# Side-chain changes in a minibinder against the protease Prp

A binder for the ribosomal processing cysteine protease Prp from Negativicutes faces a mixed chemical problem. The largely helical site intersperses hydrophobic side chains with glycines and charged residues, so a partner must match an uneven surface while offsetting the cost of stripping water from polar groups. Mutants of a 94-residue minibinder were each compared with the parent sequence, meaning the best design at that point. All structures and outcomes were predicted by models, and none was checked by experiment.

Target sequence: MIRVEIVRNRAGAIESFCVTGHANTAPHGADIVCAGVSALTDSAVLGLERHLGRKLTLQAGSGLLSVKLAAPPDERTDAILETMLLGIKEIARLYPRIVRIVEHGR

Starting binder sequence: SDEDEDEDMDEDMDEDGGGNPYSEYKKEAKKIIKIIKKALKAAKKYAKKLEDNGASDDAVEAIEFAVERLKDDIKYFKKEAKKVLKELKDAMNQ

Computed backbone of the complex, before any changes:
């Protein structure tokens, strides 16, 4: 199971996200859904760091990707992160037993 | 969007049967690619709506950058999926 946790501030803007899940153990990469989620989250990180120049608190490793904006979100981070979440939501809708999205308000 | 019909995850009618690892992977890969393409189309529509509703140029530029990243993700995912499919086919034909 892949768990995608989204943390929103009081204005509803995404300020952090965390992806946790099982490692790919299948011989031929049968966890294609995990690869799809990873593509979307990796693109979001690149957009935040390389395009927008935003500092991130980033933790990545064995079945974990944690990404937090160092400064408050703005329209530009919202555009990247909500686009990422659109894709992840579509994957979760098609594969509800594999991908679960949890959203937290602050 | 670069929709190359001849280069899509190929709609070869050469499948010999269902339920094998090659056929299953191909089916699931096509589903994921389709989902990413839907997200790309939604992002383009969202960018248009933001621009029409007077959103800042910075916000429009950020979502257009995200659109370009999604295009690259589709290309990368197709390439990796084709590599795995080739490996599966080779394993079945040894």
């Amino acid at each position: 199971m892949i768990r995608v946790e989204i943390v929103r501030n009081r204005a509803g803007a995404i300020e952090s996200f965390c992806v946790t899940g099982h490692a790919n153990t299948a011989p031929h990469g049968a966890d294609i859904v995990c690869a799809g989620v990873s593509a979307l989250t990796d693109s979001a990180v690149l957009g935040l760091e390389r395009h927008l120049g935003r500092k991130l608190t980033l933790q990545a490793g064995s079945g974990l990707l944690s990404v937090k904006l160092a400064a408050p979100p703005d329209e530009r981070t919202d555009a990247i992160l909500e686009t990422m979440l659109l894709g992840i939501k579509e994957i979760a809708r098609l594969y509800p037993r594999i991908v679960r999205i949890v959203e937290h308000g602050r | 969007s670069d929709e190359d019909e001849d280069e899509d995850m190929d709609e070869d009618m050469d499948e010999d049967g269902g339920g094998n690892p090659y056929s299953e992977y191909k089916k699931e890969a096509k589903k994921i690619i389709k989902i990413i393409k839907k997200a790309l189309k939604a992002a383009k529509k969202y960018a248009k709506k933001l621009e029409d509703n007077g959103a800042s140029d910075d916000a429009v530029e950020a979502i257009e950058f995200a659109v370009e990243r999604l295009k690259d993700d589709i290309k990368y995912f197709k390439k990796e999926a084709k590599k795995v499919l080739k490996e599966l086919k080779d394993a079945m034909n040894q």

## Leu59 and Phe88

The first mutant had leucine in place of Ala59, which touched target Glu75 from binder helix 3, and phenylalanine in place of Leu88, which had no stable target contact. It performed about as well as the parent sequence in silico and was not kept. Leu59 still met target Glu75, and Phe88 found no partner.

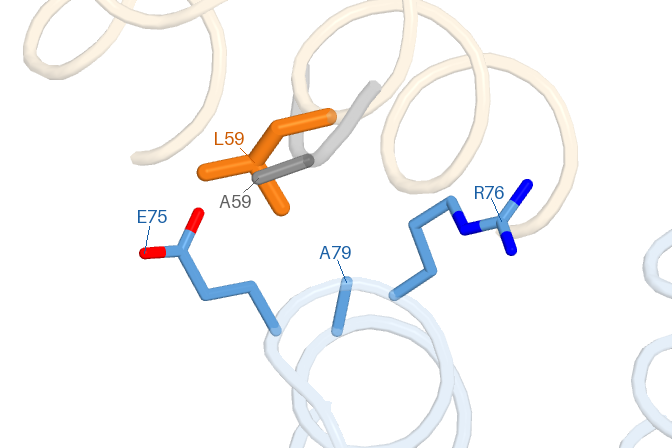
Leucine (orange) in place of binder Ala59 (gray), with target Glu75, Arg76 and Ala79 (blue). Only one of the repeated predictions is pictured each time, with dashes for its possible hydrogen bonds; some don't hold up in repeat predictions, and the text doesn't count them.

## Phe28 and Ile65

Phenylalanine in place of Glu28 changed a helix 2 residue hydrogen-bonded to target Tyr95, while isoleucine in place of Phe65 removed a helix 3 ring lying against target Gly47 and His51. The mutant was a poorer predicted binder. It could not be placed confidently on the target, and either change might have been responsible.

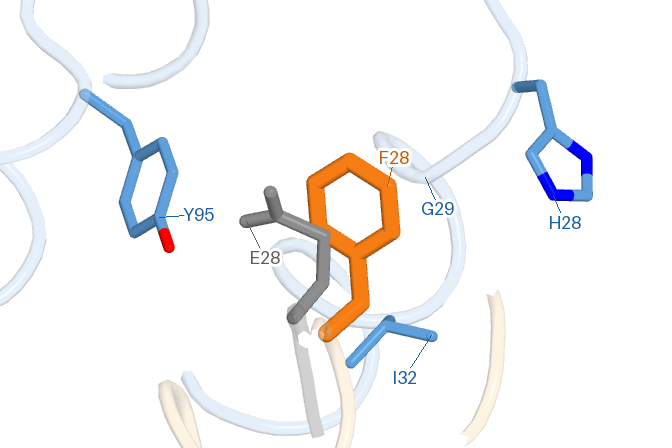
Phenylalanine in place of binder Glu28, with target His28, Gly29, Ile32 and Tyr95.

## Phe25 and Asn65

Phenylalanine in place of Tyr25, a neighbour of target Ile32, accompanied asparagine in place of Phe65. The pair underperformed in silico and gave no reliable complex. A small amide may have covered target Gly47 and His51 less well than a ring.

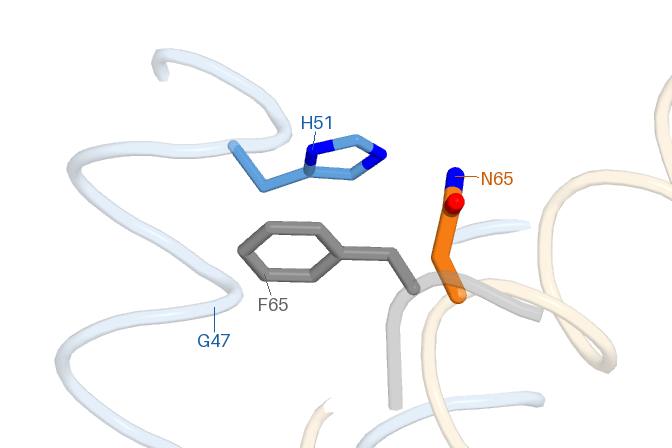
Asparagine in place of binder Phe65, with target Gly47 and His51.

## His21, Trp29, Gln58 and Lys59

Histidine in place of Pro21 and tryptophan in place of Ala29 altered residues that grazed target His28 and Ile32. Glutamine in place of Asp58 and lysine in place of Ala59 altered the partners of target Arg76 and Glu75. This mutant was expected to be a weaker binder. Its placement was too uncertain to suggest a cause.

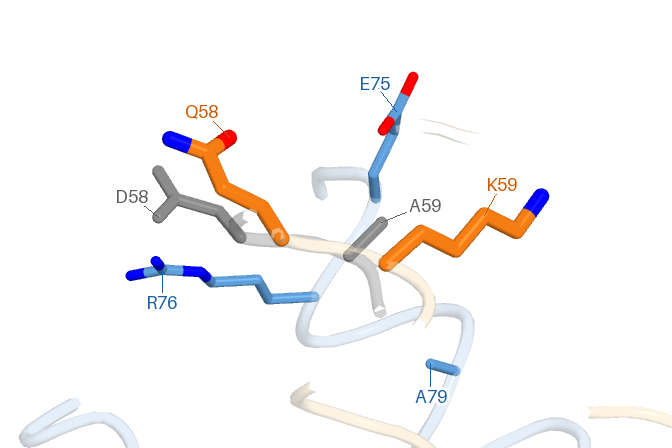
Lysine and glutamine in place of binder Ala59 and Asp58, with target Glu75, Arg76 and Ala79.

## Met25, Trp32, Ile58 and Trp73

This mutant carried methionine in place of Tyr25, isoleucine in place of Asp58, and tryptophan in place of both Ile32 and Asp73. Binder Ile32 had nestled among target Ile32, Val33 and Tyr95, and Asp73 had hydrogen-bonded to target Ser43. The result was a poorer predicted binder without a dependable binding mode, possibly because the large indole rings crowded the interface.

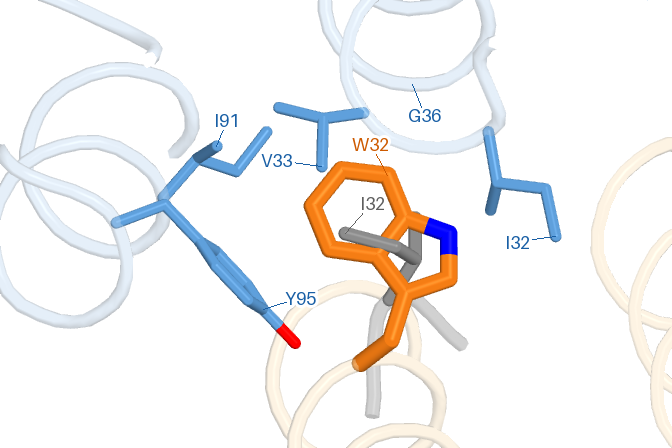
Tryptophan in place of binder Ile32, with target Ile32, Val33, Ile91 and Tyr95.

## Phe31 and His65

Phenylalanine in place of Lys31, which rested on target Leu94, was paired with histidine in place of Phe65. The mutant underperformed in silico, and its bound position was unresolved. Loss of Phe65 was a recurring suspect, although it was never tested alone.

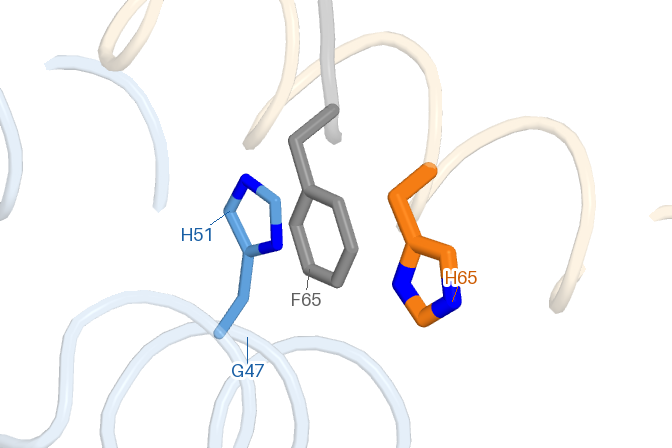
Histidine in place of binder Phe65, with target Gly47 and His51.

## Ala35 and Lys42

On helix 2, alanine in place of Ile35 shortened a side chain touching target Glu90, Ile91 and Leu94, and lysine in place of Ala42 lengthened one that scarcely reached target Leu86. The mutant was expected to be a much stronger binder and became the parent sequence. Ala35 still met target Glu90 and Ile91, while Lys42 lay along target Leu86 and formed a salt bridge with Glu90. Binder Ala39 and Phe65 gained contacts with target Leu86 and Ile80, respectively, suggesting that the helices had settled closer.

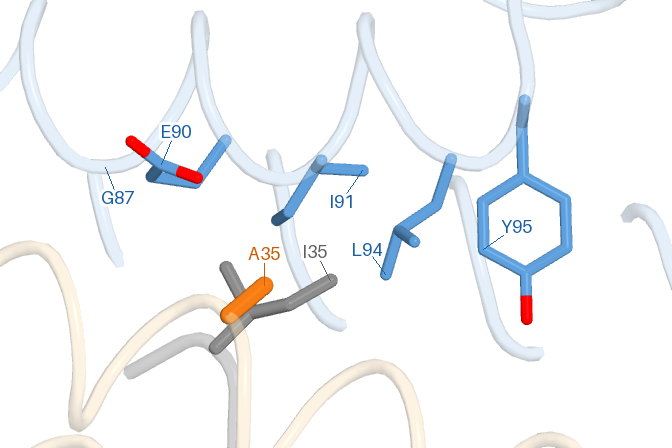
Alanine in place of binder Ile35, with target Glu90, Ile91 and Leu94.

## Glu42 and Ala69

Glutamate in place of Lys42 reversed the charge facing target Glu90, and alanine in place of Arg69 removed a side chain that hydrogen-bonded to target Ser43 and touched Leu46. The mutant was a comparable predicted binder and was not adopted. Both new residues only skimmed the target, so the salt bridge seemed dispensable and perhaps explained little of the preceding gain.

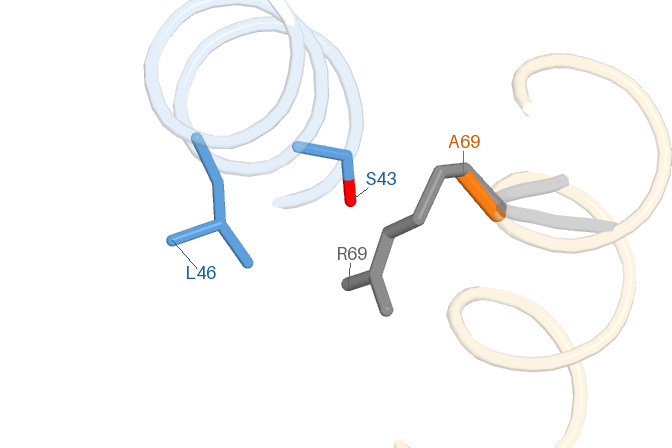
Alanine in place of binder Arg69, with target Ser43 and Leu46.

## Pro28 and Asn32

Proline in place of Glu28 and asparagine in place of Ile32 changed residues that both contacted target Ile32 and Tyr95. A weaker binder was expected from the model. Asn32 hydrogen-bonded to the backbone of target Ile32 but gave up the hydrophobic packing, and Pro28 lacked the hydrogen bonds to target Tyr95. Proline may also have strained the helix.

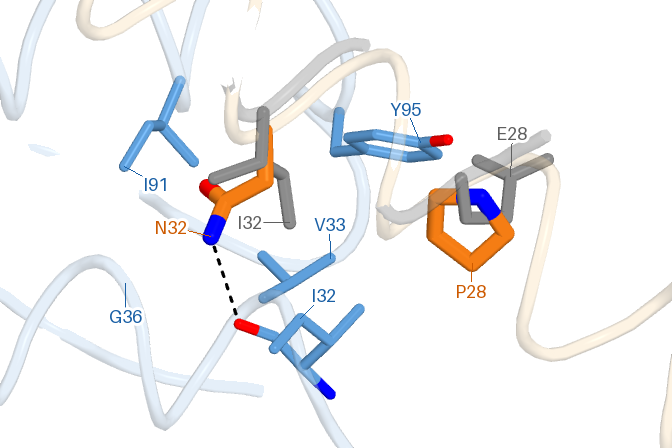
Asparagine and proline in place of binder Ile32 and Glu28, with target Ile32, Val33 and Tyr95.

## Leu62 and Asn69

Leucine in place of Ala62, beside target Arg76, came with asparagine in place of Arg69, beside target Ser43. This was a much poorer predicted binder. Leu62 reached target Leu52, but binder Phe65 and Ala66 both lost target Ile80. Because removing Arg69 had been tolerated earlier, the likelier cause was leucine propping helix 3 away.

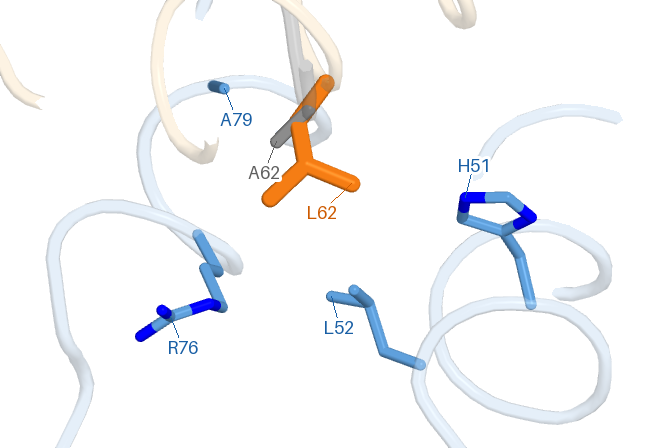
Leucine in place of binder Ala62, with target His51, Leu52, Arg76 and Ala79.

## Val32 and Lys66

Valine in place of Ile32 trimmed the side chain facing target Val33, and lysine in place of Ala66 put a charge where a methyl group had met target Ile80 and Thr83. The mutant underperformed severely in silico, with no trustworthy complex. Burying lysine was plausibly costly, though valine may have contributed.

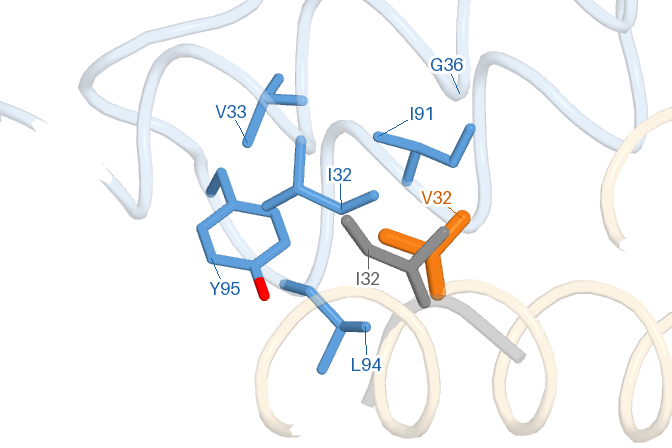
Valine in place of binder Ile32, with target Ile32, Val33, Ile91 and Tyr95.

## Ala63 and Asp77

Helix 3 received alanine in place of Ile63, which touched target Ala79, and aspartate in place of Phe77, which covered target Ile32, Ala35 and Gly36. The mutant outperformed the parent sequence in silico and replaced it. Both new residues made only glancing contact, but binder Ile32 and Ile36 took over target Ile91 from binder Ala35, and Ile36 also reached target Leu40. Less bulk on helix 3 may have let helix 2 seat better.

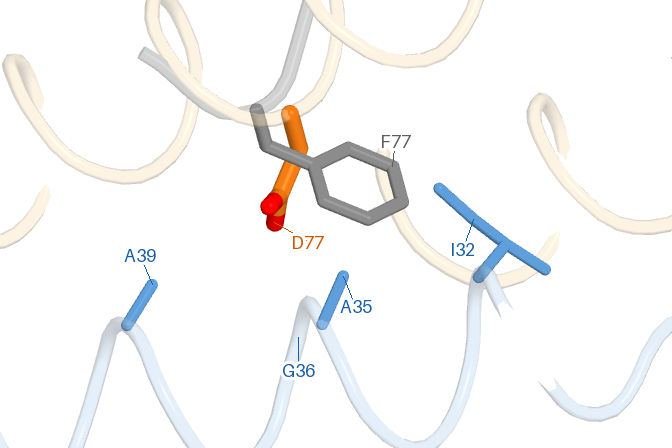
Aspartate in place of binder Phe77, with target Ile32, Ala35, Gly36 and Ala39.

## Lys36 and Leu39

Lysine in place of Ile36, which lay against target Leu40, Gly87 and Ile91, was combined with leucine in place of Ala39, next to target Leu86. The mutant was expected to be a far weaker binder. Leu39 added target Gly87, but Lys36 met only target Gly36, and binder Lys38 and Lys42 lost packing. Both charge in a hydrophobic patch and added bulk could have displaced the helix.

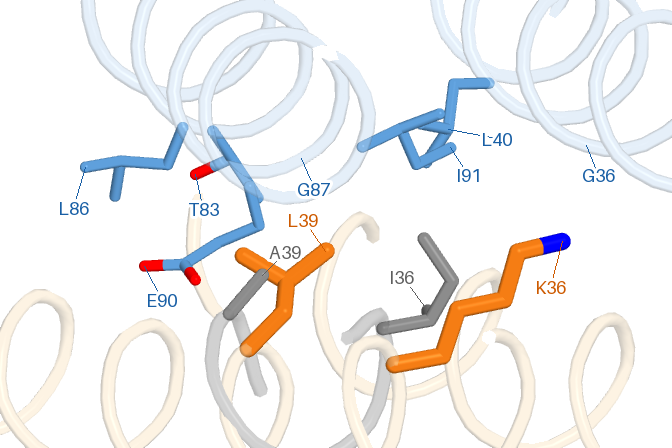
Lysine and leucine in place of binder Ile36 and Ala39, with target Gly36, Leu40, Leu86 and Ile91.

## Asn28, Ala69, Met70 and Leu77

Asparagine in place of Glu28, alanine in place of Arg69 and methionine in place of Leu70 changed partners of target Tyr95, Ser43 and Thr83, respectively. Leucine in place of Asp77 changed a residue in marginal contact. This better predicted binder became the parent sequence. Asn28 hydrogen-bonded to target Tyr95 and the Gly29 backbone, Met70 stayed on target Thr83, and Leu77 covered target Ala35, Gly36 and Ala39. The added hydrogen bond and nonpolar cover probably helped, but neither was isolated.

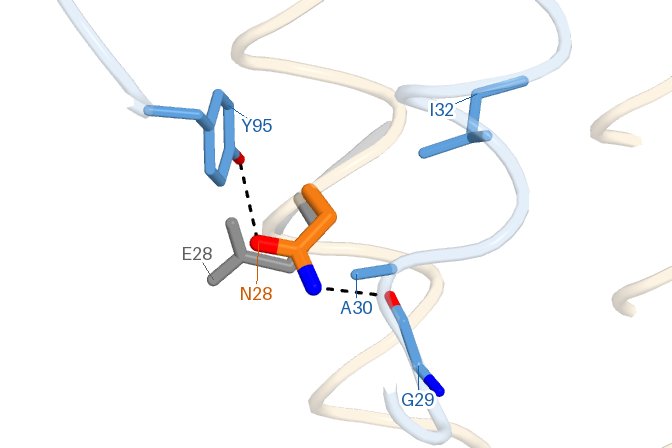
Asparagine in place of binder Glu28, with target Gly29, Ala30, Ile32 and Tyr95.

## Tyr38 and Leu59

Tyrosine in place of Lys38, which touched target Glu90 near the like-charged Arg93, joined leucine in place of Ala59, beside target Glu75. Predicted binding was essentially unchanged, and the parent sequence stayed. Both positions kept their glutamate partners, and any relief of repulsion may have been offset by contacts lost at binder Ser56, Asp58 and Glu61.

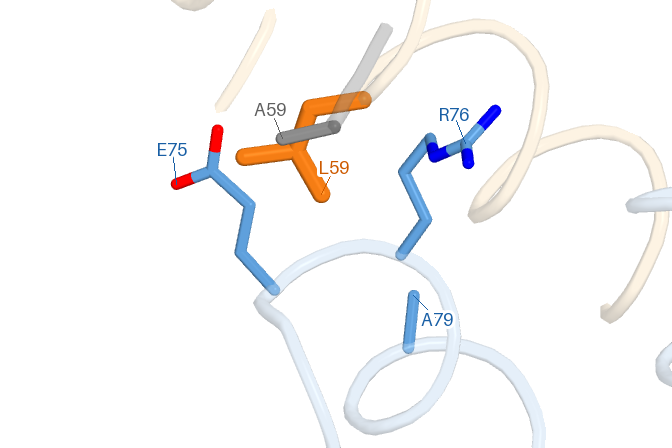
Leucine in place of binder Ala59, with target Glu75, Arg76 and Ala79.

## Gly39 and Ser61

Glycine in place of Ala39 removed a methyl group touching target Leu86, and serine in place of Glu61 shortened a hydrogen-bonding partner of target His51. The mutant performed similarly in silico and was not retained. Both contacts faded, perhaps balanced by binder Ala35 reaching target Ile91 and binder Met70 reaching target Leu40.

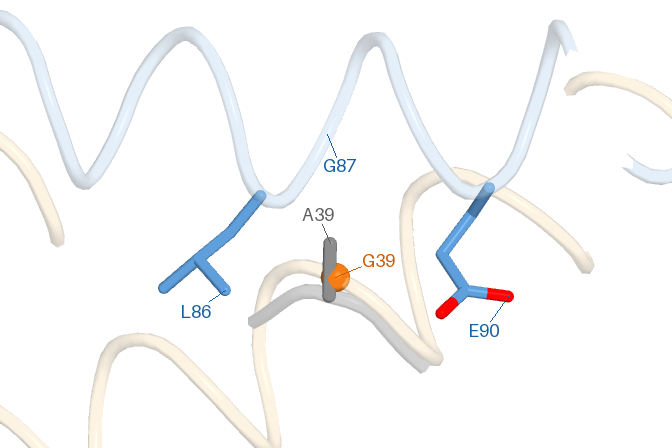
Glycine in place of binder Ala39, with target Leu86, Gly87 and Glu90.

## Tyr28, Ala32, Tyr65 and Ile66

Tyrosine in place of Asn28 and alanine in place of Ile32 altered neighbours of target Tyr95. Tyrosine in place of Phe65 and isoleucine in place of Ala66 altered those of target His51 and Ile80. The mutant was a far poorer predicted binder. Tyr28 spread across the target loop and Ile66 reached target Ser43, but Ala32 lost target Ile32, Val33 and Ile91, and binder Ile36 lost target Leu40. The new contacts apparently could not replace this hydrophobic packing.

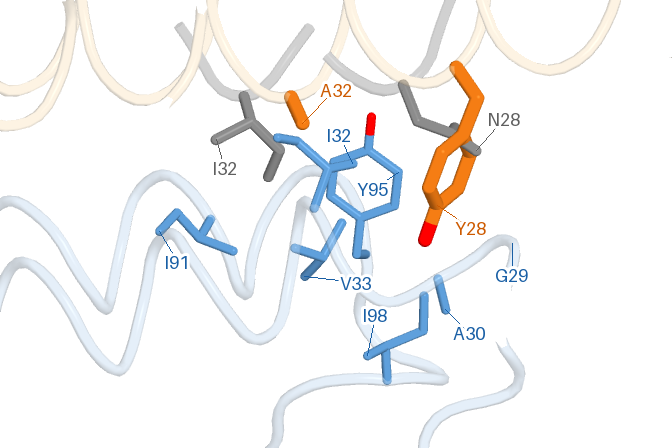
Tyrosine and alanine in place of binder Asn28 and Ile32, with target Gly29, Ile32, Val33, Ile91 and Tyr95.

## The resulting design and its interface

The best design carried Asn28, Ala35, Lys42, Ala63, Ala69, Met70 and Leu77. It had a confidently modelled interface and was expected to be a much stronger binder than the start.

Final binder sequence: SDEDEDEDMDEDMDEDGGGNPYSEYKKNAKKIIKAIKKALKKAKKYAKKLEDNGASDDAVEAAEFAVEAMKDDIKYLKKEAKKVLKELKDAMNQ

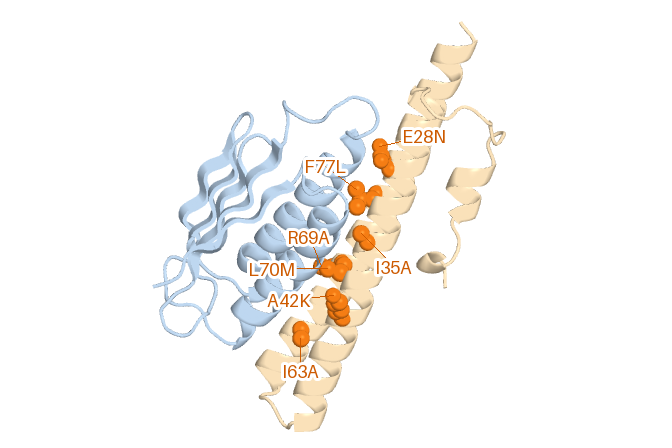
The final complex, with the target pale blue, the binder pale orange and side chains differing from the start as orange spheres.

The predictions favored isoleucine at binder positions 32 and 36, against the hydrophobic surface of target Ile32, Val33, Leu40, Ile91 and Tyr95, and phenylalanine at 65, over target Gly47 and His51. Around these they favored a hydrogen-bonding residue at 28, leucine at 77, and small side chains at 35, 62, 63 and 66. Binder positions 38, 42, 59, 61 and 69 were more permissive. Because changes always came in groups, these assignments remained inferences. Within that limit, the predictions argued against replacing binder Ile32 or Phe65, putting lysine at 36, and enlarging the alanines at 62 and 66.